User: How can a binder cover exposed nonpolar side chains while also satisfying the backbone groups and arginines around them? That is the problem at this site on glucose dehydrogenase from Sphingobium cloacae.

Target: METVAKGLDTPWAMQFLPDRRILVTERSGGFRIVGRDGRVGPAVPASPPVFAEGQGGLLDVALDPDFATNDILYWTFAERRADGTSNTAVARGILNAGGARPQISDVSVIFRQQPSWKSHLHFGSRIVFAPDGKLFLTLGERSLPESRGLSQDLGTHLGKVLGLEKDGSPAAGNPFAGRDGARPEIWSYGHRNIQTAAIEPATGRLWVVEHGPRAAATN

Starting nanobody: QVQLVESGGGLVQAGGSLRLSCAASGYTDNIFLMGWFRQAPGKEREGVAAMSSDNGATLYADSVKGRFTISRDKGKNTVYLQMDSLKPEDTATYYCAAFRFSGGESSQGHWGQGTQVTVSS

Predicted starting complex, target first:
Amino acid sequence: METVAKGLDTPWAMQFLPDRRILVTERSGGFRIVGRDGRVGPAVPASPPVFAEGQGGLLDVALDPDFATNDILYWTFAERRADGTSNTAVARGILNAGGARPQISDVSVIFRQQPSWKSHLHFGSRIVFAPDGKLFLTLGERSLPESRGLSQDLGTHLGKVLGLEKDGSPAAGNPFAGRDGARPEIWSYGHRNIQTAAIEPATGRLWVVEHGPRAAATN
Amino acid sequence: QVQLVESGGGLVQAGGSLRLSCAASGYTDNIFLMGWFRQAPGKEREGVAAMSSDNGATLYADSVKGRFTISRDKGKNTVYLQMDSLKPEDTATYYCAAFRFSGGESSQGHWGQGTQVTVSS
């Protein structure tokens, strides 16, 4: 286990593009593309500002399952609110990677964690696409004594795995949809700060690792 | 300014294992990514595995997931590629690469000379 100051736990995220270039996140927002020739391309800005304090910043990136034809990508980021709180958010946009200066167009924020919290820690967040095209989003419990217990509270997104459609709406089949007082996006609850997530290809099951070598299946 | 030296290549039977090493020396400031690329005869160079210098996040090509593992020795600016369950299709010249930020503009990656991996039936 690597021991690092808390503000340094924010991950770099990377994806191979279909043409085998590497898309890399920048913590302060935006992306870089590493070309097949070994050149690091110029900065690719992304319009939603990011809260790059503590563990915040641009957090994860995922390609739409049909990216090879639609060029859509999704990213998670920490978003600062006017009241000094922050939340994890998800944006999507179209990557135009074919020119000398790649850009992202048609950016929209499709999801925001509720409630926001006054913390610089435990934003989550991984985006993992299921085989049926829905996405799972992992969220942290924001680390503070007051917020840690909220992972058990179905009225919040804190400490949850969410199931979402590509437009950010609650995924069909979420187990708490329709329950009074529960957030309809919740797939599973009671998590601390999930470190990684993946879909097992043979079963479609979501696996998460919550700090350390253990993996857990979710519904 | 950055020098990358690969080692560990060779001839191995299918199903076997090799471990590649890449030591970075010289001016290593601002390297954000180190990784392994490969090029088979008649094919374009492709990424195999990469690791972020900041937090150790990893990326693998689908063709090697579950068989190859990238790791690092942080004290020595060295990355490794453990290659298990090797297949003849993994035969290629393997290159270590390091990439650094250079403000908001493009920059050159740094490459080793490559090491040959040959997997026989």
């Amino acid at each position: 286990m690597e021991t690092v100051a808390k503000g340094l736990d924010t991950p770099w995220a990377m994806q191979f593009l279909p043409d085998r270039r590497i898309l890399v996140t920048e913590r302060s927002g935006g992306f870089r593309i590493v070309g097949r020739d070994g050149r690091v391309g110029p900065a690719v800005p992304a319009s939603p500002p990011v809260f790059a304090e503590g563990q915040g910043g641009l957090l994860d990136v995922a390609l739409d399952p049909d990216f090879a034809t639609n060029d859509i990508l999704y990213w998670t980021f920490a978003e600062r609110r006017a009241d000094g709180t922050s939340n994890t958010a998800v944006a999507r946009g179209i990557l135009n990677a074919g020119g000398a200066r790649p850009q992202i167009s048609d950016v929209s924020v499709i999801f925001r964690q509720q409630p926001s919290w006054k913390s610089h820690l435990h934003f989550g967040s991984r985006i993992v696409f299921a085989p049926d095209g829905k996405l799972f989003l992992t969220l942290g419990e924001r680390s503070l004594p007051e917020s840690r217990g909220l992972s058990q509270d179905l009225g919040t997104h804190l400490g949850k795995v969410l199931g979402l459609e590509k437009d950010g709406s609650p995924a069909a089949g979420n187990p708490f949809a329709g329950r009074d007082g529960a957030r309809p996006e919740i797939w599973s609850y009671g998590h601390r700060n999930i470190q990684t997530a993946a879909i097992e290809p043979a079963t479609g099951r979501l696996w998460v690792v919550e700090h350390g070598p253990r993996a857990a299946a979710t519904n | 300014q950055v020098q990358l030296v690969e080692s560990g290549g060779g001839l191995v039977q299918a199903g076997g294992s090799l471990r590649l090493s890449c030591a970075a020396s010289g001016y290593t400031d601002n390297i954000f990514l180190m990784g392994w690329f490969r090029q088979a005869p008649g094919k374009e160079r492709e990424g195999v595995a990469a690791m972020s210098s900041d937090n150790g996040a990893t990326l693998y090509a689908d063709s090697v997931k579950g068989r190859f593992t990238i790791s690092r020795d942080k004290g020595k600016n060295t990355v490794y590629l453990q290659m298990d369950s090797l297949k003849p299709e993994d035969t290629a010249t393997y290159y270590c690469a390091a990439f650094r930020f250079s403000g908001g503009e493009s920059s050159q990656g740094h490459w080793g000379q490559g090491t040959q991996v040959t997997v026989s039936s």

Expert: The starting nanobody lays hydrophobic side chains over target Met14, Val34 and Val40, pairs its CDR3 backbone with the target's, and sets framework glutamates against target Arg20 and Arg36. All structures and binding outcomes here are computed, not measured. Numbering is sequential along each chain, rather than by an antibody scheme.

User: Binder Phe99 in CDR3 rests against target Val34, Gly38 and Val40. Is predicted binding better after Phe99 to Glu, or not?

Expert: Not. It's far worse, and no reliable pose emerges. Burying a carboxylate among valines is probably too costly.

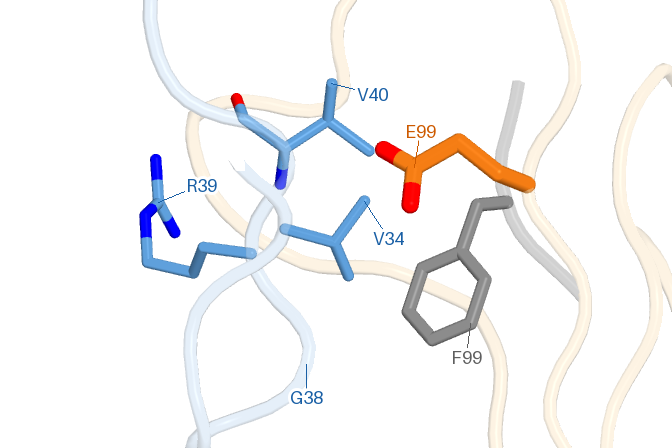
Phe99 to Glu is overlaid on the parent's pose near target Val34 and Val40, with the old side chain gray, the new orange and target residues blue. These views use one predicted model apiece and draw its polar contacts as dashes; a bond that most other predictions lack is treated as absent in the text.

User: Binder Leu33 touches target Met14, and binder Leu59 spans target Met14 to Phe16. Will Leu33 to Asp with Leu59 to Ser bind worse?

Expert: Yes, far worse in the prediction, with no settled placement. Losing hydrophobic cover over target Met14 is a likely cause, though the substitutions aren't separated.

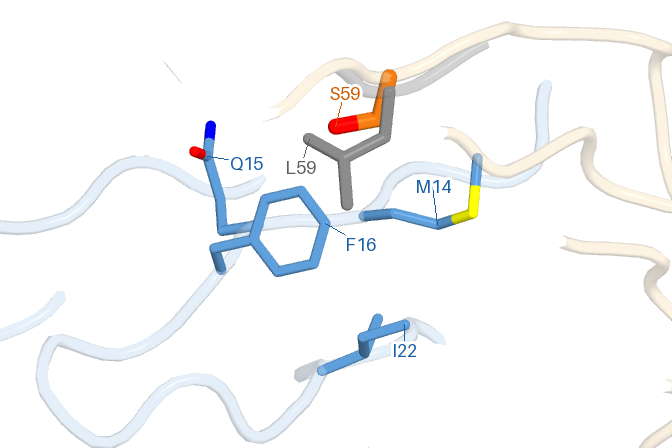
Leu59 to Ser is overlaid on the parent's pose beside target Met14, Gln15 and Phe16.

User: Describe how Leu33 to Met alone, at that CDR1 contact with target Met14, compares with the parent.

Expert: It is predicted to bind far more tightly and becomes the parent. Methionine keeps target Met14 and reaches target Ile22, plausibly because it is longer and flexible while still nonpolar. Binder Ser52 also gains a hydrogen bond to the target's Pro11 backbone, and binder Ala61 meets target Phe16.

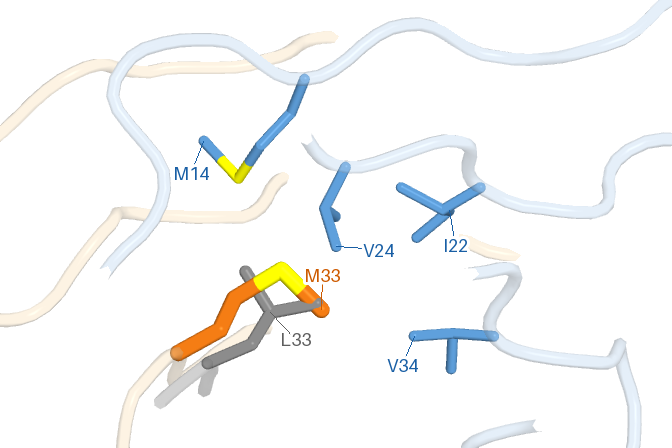
Leu33 to Met appears with target Met14, Ile22, Val24 and Val34.

User: Binder Phe101 now lies against target Asp9 and Arg32. Is binding better after Phe101 to Tyr?

Expert: No, it's predicted to be worse. Tyrosine hydrogen-bonds to the backbone of target Asp9 and Thr10 but no longer lies against target Arg32. The new bonds may not repay the cost of stripping water from its hydroxyl.

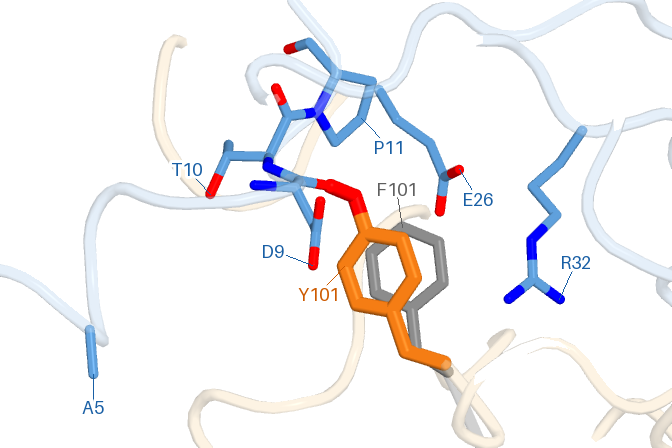
Phe101 to Tyr is shown with target Asp9, Thr10 and Arg32.

User: Binder Tyr27 in CDR1 has no lasting target contact. Is the Tyr27 to Thr variant going to bind worse?

Expert: Yes, modelled binding is worse. Threonine makes no lasting contact either, so the contacts don't explain this.

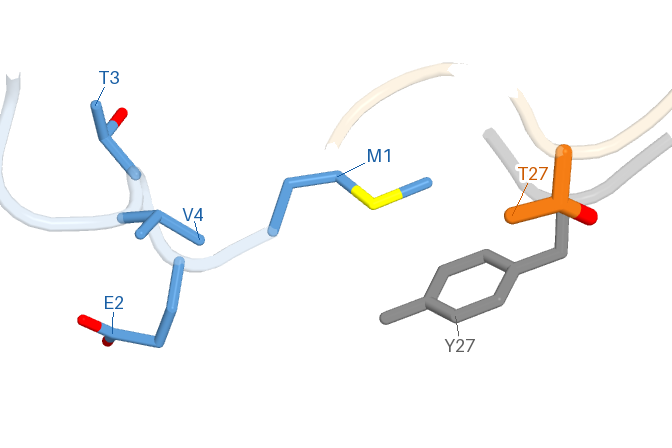
Tyr27 to Thr is drawn with target Met1 through Val4.

User: Binder Ser107 pairs backbones with target Val40, while binder Gln108 grazes target Gly38 and Arg39. How does Ser107 to Gln with Gln108 to Lys compare?

Expert: It is expected to bind more weakly than the parent. The contacts persist and give no clear reason, although lysine near target Arg39 could be repelled.

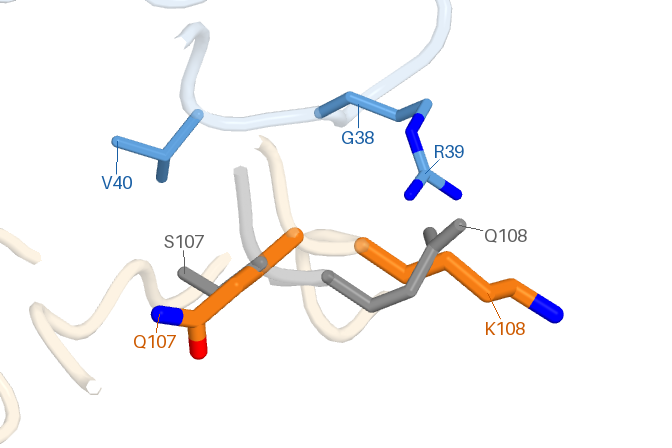
Ser107 to Gln and Gln108 to Lys appear beside target Gly38, Arg39 and Val40.

User: The next round combines Ser52 to Asn, Phe99 to Ile, Gly104 to Tyr and Ser107 to Gln. Phe99 covers the target's valines; the others bond to the backbone of target Pro11, Ala43 and Val40, respectively. Is binding better, or not?

Expert: Not. The prediction is far worse, without a dependable pose. Packing and backbone pairing may both suffer, but no single substitution can be blamed.

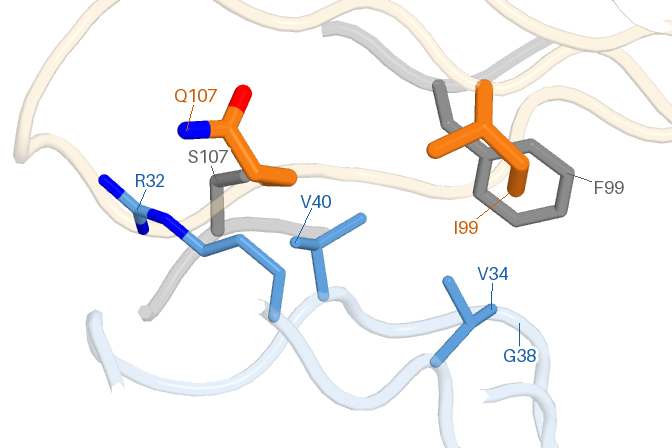
Phe99 to Ile and Ser107 to Gln are shown with target Val34, Gly38 and Val40.

User: Will Phe99 to Ile with Gln108 to Tyr, both at positions touching target Gly38, bind worse?

Expert: Yes, far worse as computed, and the placement is uncertain. Both rounds containing Ile99 fare badly, hinting that a branched side chain cannot replace the flat ring, though neither isolates it.

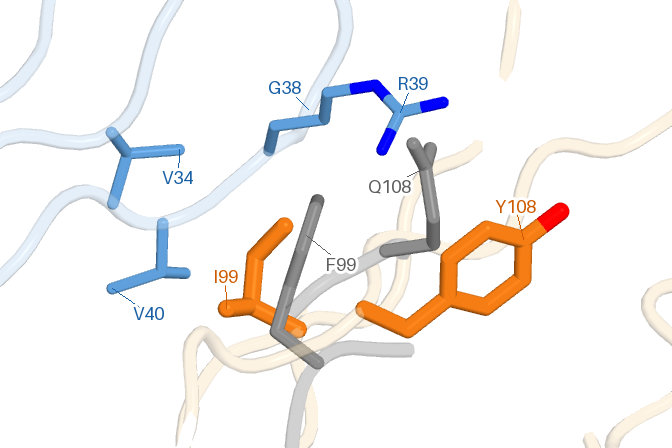
Phe99 to Ile and Gln108 to Tyr appear with target Val34 and Gly38 through Val40.

User: Binder Gly109 shares a backbone hydrogen bond with target Gly38. Describe how Gly109 to Leu compares with the parent.

Expert: Predicted binding is far weaker, with no convincing pose. Such a close backbone approach probably needs glycine's small size or conformational freedom.

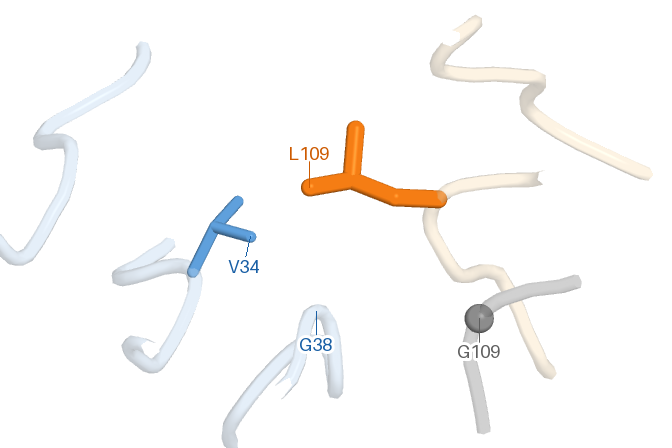
Gly109 to Leu is drawn beside target Val34 and Gly38.

User: Binder Asn30 brushes target Val4 and Ala5, and binder Ser106 skims target Arg39 through Pro42. Is binding better after Asn30 to Glu with Ser106 to Arg?

Expert: No, it's predicted to be far worse, and no clear complex emerges. A bulky cation near target Arg39 may contribute, but these light contacts explain little.

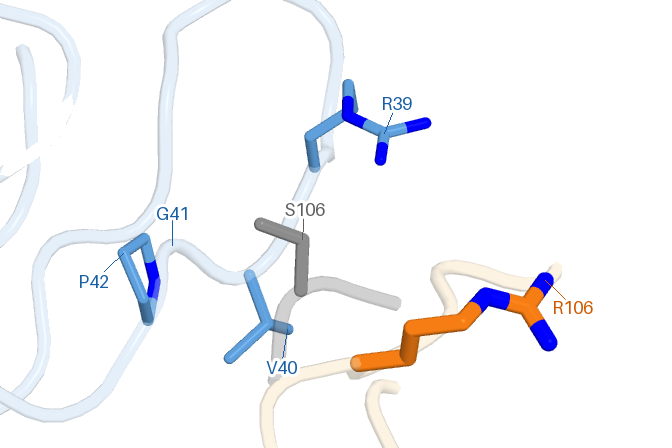
Ser106 to Arg is overlaid on the parent's pose along target Arg39 through Pro42.

User: Those positions change again in Asn30 to Leu and Ser106 to Lys, alongside Asp29 to Asn and Thr58 to Ile. Asp29 has no stable contact, and Thr58 grazes target Met14. Will this bind worse?

Expert: Yes, far worse by prediction, with the pose unresolved. It again puts a cation at binder position 106, but also removes Asn30 again, so the cause stays open.

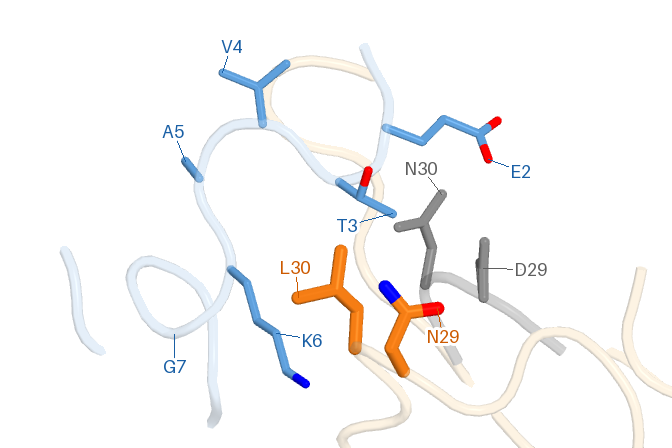
Asn30 to Leu and Asp29 to Asn appear with target Glu2 through Gly7.

User: Binder Asp54 touches target Thr10, and binder Ser107 pairs with target Val40. How does Asp54 to Gly with Ser107 to Gly compare?

Expert: It is modelled as binding far more weakly. Gly107 keeps the backbone bond, but Gly54 loses contact, and other binder contacts with target Asp9, Phe16 and Arg36 disappear. The glycines may loosen the loops too much.

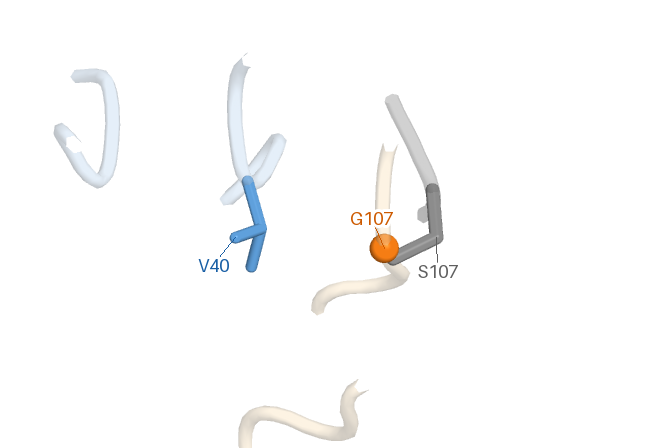
Ser107 to Gly is shown beside target Val40.

User: In CDR2, Ser52 bonds to the target's Pro11 backbone and Thr58 just reaches target Met14. Is binding better after Ser52 to Ile with Thr58 to Ile, or not?

Expert: Better, yes, in the prediction, and this becomes the parent. Ile52 lies across target Pro11 through Met14, while Ile58 stays marginal, suggesting that nonpolar packing at 52 outweighs the lost hydrogen bond. Binder Ala50 and Phe101 gain packing too, although binder Phe32 leaves target Val40 and binder Gly103 loses its bond to target Arg32.

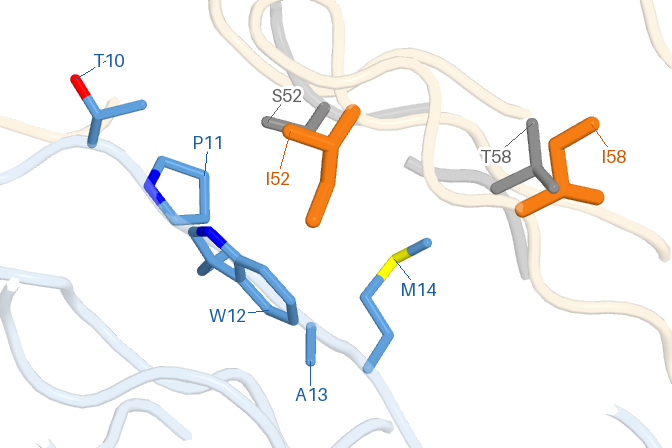
Ser52 to Ile and Thr58 to Ile appear with target Thr10 through Met14.

User: Binder Ala50, Ile52 and, faintly, Ile58 all meet target Met14, while binder Phe99 covers the valines. Will Ala50 to Gly, Ile52 to Leu, Ile58 to Phe and Phe99 to Ser together bind worse?

Expert: Yes, computed binding is far worse, with no trustworthy pose. Losing the ring at 99 would fit earlier rounds, but the CDR2 substitutions could also matter.

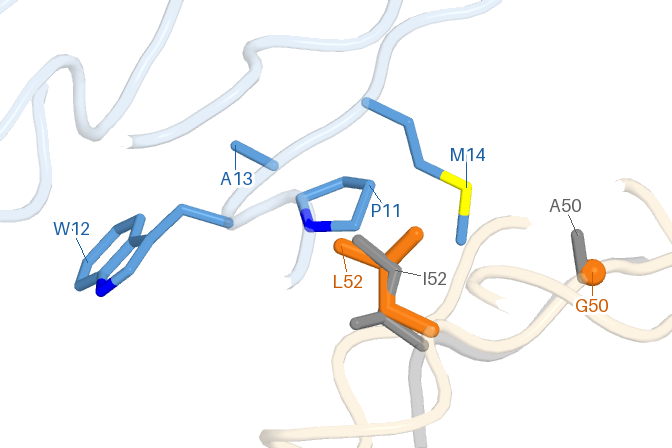
Ile52 to Leu and Ala50 to Gly are drawn with target Pro11 through Met14.

User: Binder Gly104 pairs backbones with target Ala43. Describe how Gly104 to Asp compares with the parent.

Expert: It is predicted to bind far more weakly. Aspartate loses that bond and only brushes target Arg32, Pro42 and Ala43, while binder Phe101 slips off target Val24 and Val40. In this pose, the loop seems to accommodate a side chain poorly.

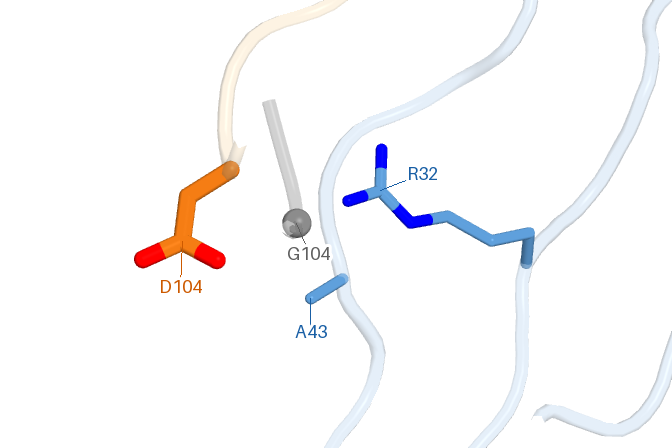
Gly104 to Asp is shown with target Arg32 and Ala43.

User: Now Gly104 to Asp comes with Phe32 to Ala, Ile58 to Thr and Phe101 to Asp. Both phenylalanines touch target Pro11, and Phe101 also meets target Val24, Arg32 and Val40. Binder Ile58 grazes target Met14. Is binding better, or not?

Expert: Better, yes, as modelled, and this becomes the parent. The pose shifts: binder Asp104 pairs backbones with target Gly7, and binder Arg100 and Ser102 with target Leu8. Binder Met33 trades target Ile22 for Leu8. Binder Ala32 still touches target Pro11, while binder Asp101 makes only light contact. The new backbone pairing probably explains why Asp104 is tolerated here, though the gain belongs to the combination.

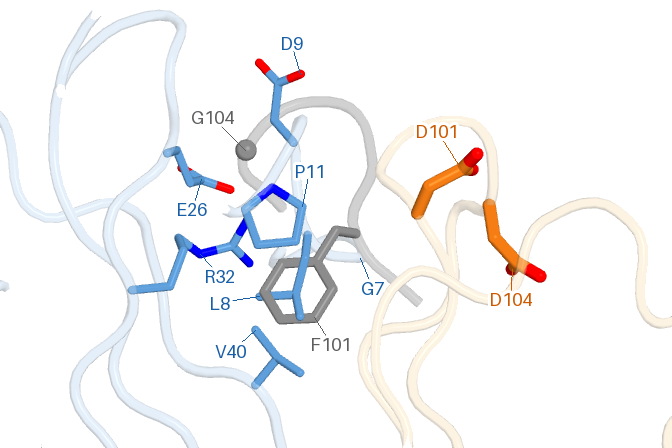
Phe101 to Asp and Gly104 to Asp appear with target Gly7, Leu8, Asp9 and Arg32.

User: Binder Met33 touches target Leu8 and Met14, and binder Ile52 covers target Pro11 through Met14. Is Met33 to Ile with Ile52 to Leu going to bind worse?

Expert: Yes, far worse by prediction. Ile33 keeps those partners and adds target Val24, while Leu52 loses target Ala13. Side-chain shape may matter, but such modest contact changes don't explain so large a drop.

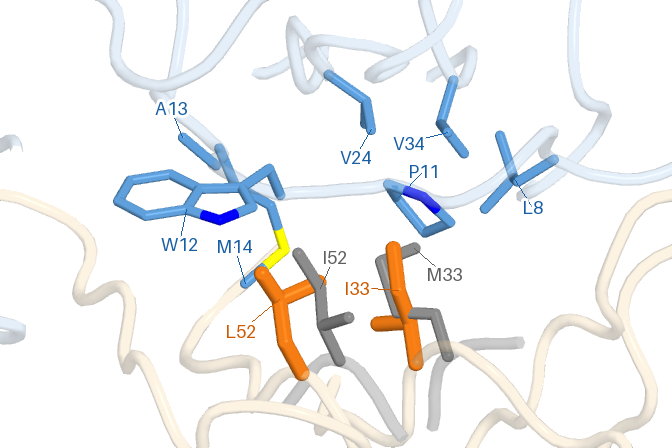
Ile52 to Leu and Met33 to Ile are shown with target Leu8, Ala13, Met14 and Val24.

User: Binder Phe99 now rests on target Val34 and Gly38. How does Phe99 to Leu compare with the parent?

Expert: It is expected to bind more weakly. Leucine reaches target Leu8, Val34 and Val40, and binder Trp111 meets target Asp37, but binder Gly109 loses its bond to target Gly38. The ring may help hold that pairing in place.

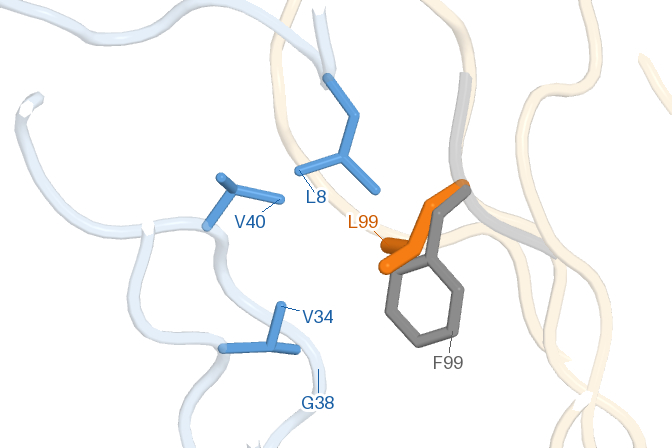
Phe99 to Leu is drawn with target Leu8, Val34, Gly38 and Val40.

User: Which design is best overall, and what does this target want?

Expert: The best carries Phe32 to Ala, Leu33 to Met, Ser52 to Ile, Phe101 to Asp and Gly104 to Asp. It is predicted to bind far better than the start, with a confidently modelled interface.

Final design: QVQLVESGGGLVQAGGSLRLSCAASGYTDNIAMMGWFRQAPGKEREGVAAMISDNGATLYADSVKGRFTISRDKGKNTVYLQMDSLKPEDTATYYCAAFRDSGDESSQGHWGQGTQVTVSS

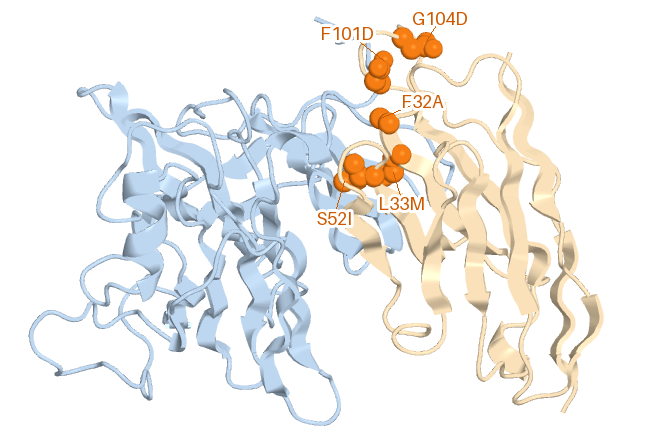
The final complex shows the target in pale blue and the binder in pale orange, with side chains that differ from the start as orange spheres.

The predictions favor nonpolar cover around target Met14, from a flexible methionine at binder position 33, isoleucine at 52 and leucine at 59. They favor phenylalanine at 99 against target Val34 and Gly38. The CDR3 backbone supplies much of the polar contact: positions 100, 102 and 104 pair with target Gly7 and Leu8, while binder Ser107 and Gly109 pair with target Val40 and Gly38. Binder Glu44 and Glu46 form salt bridges with target Arg36 and Arg20, though no round tests them.

They disfavor losing the ring at 99, adding bulk at 109, and introducing Asp104 without its accompanying substitutions. Less certainly, since the evidence comes from combinations, they disfavor cations near target Arg39, extra loop glycines, and polar or differently branched side chains over target Met14.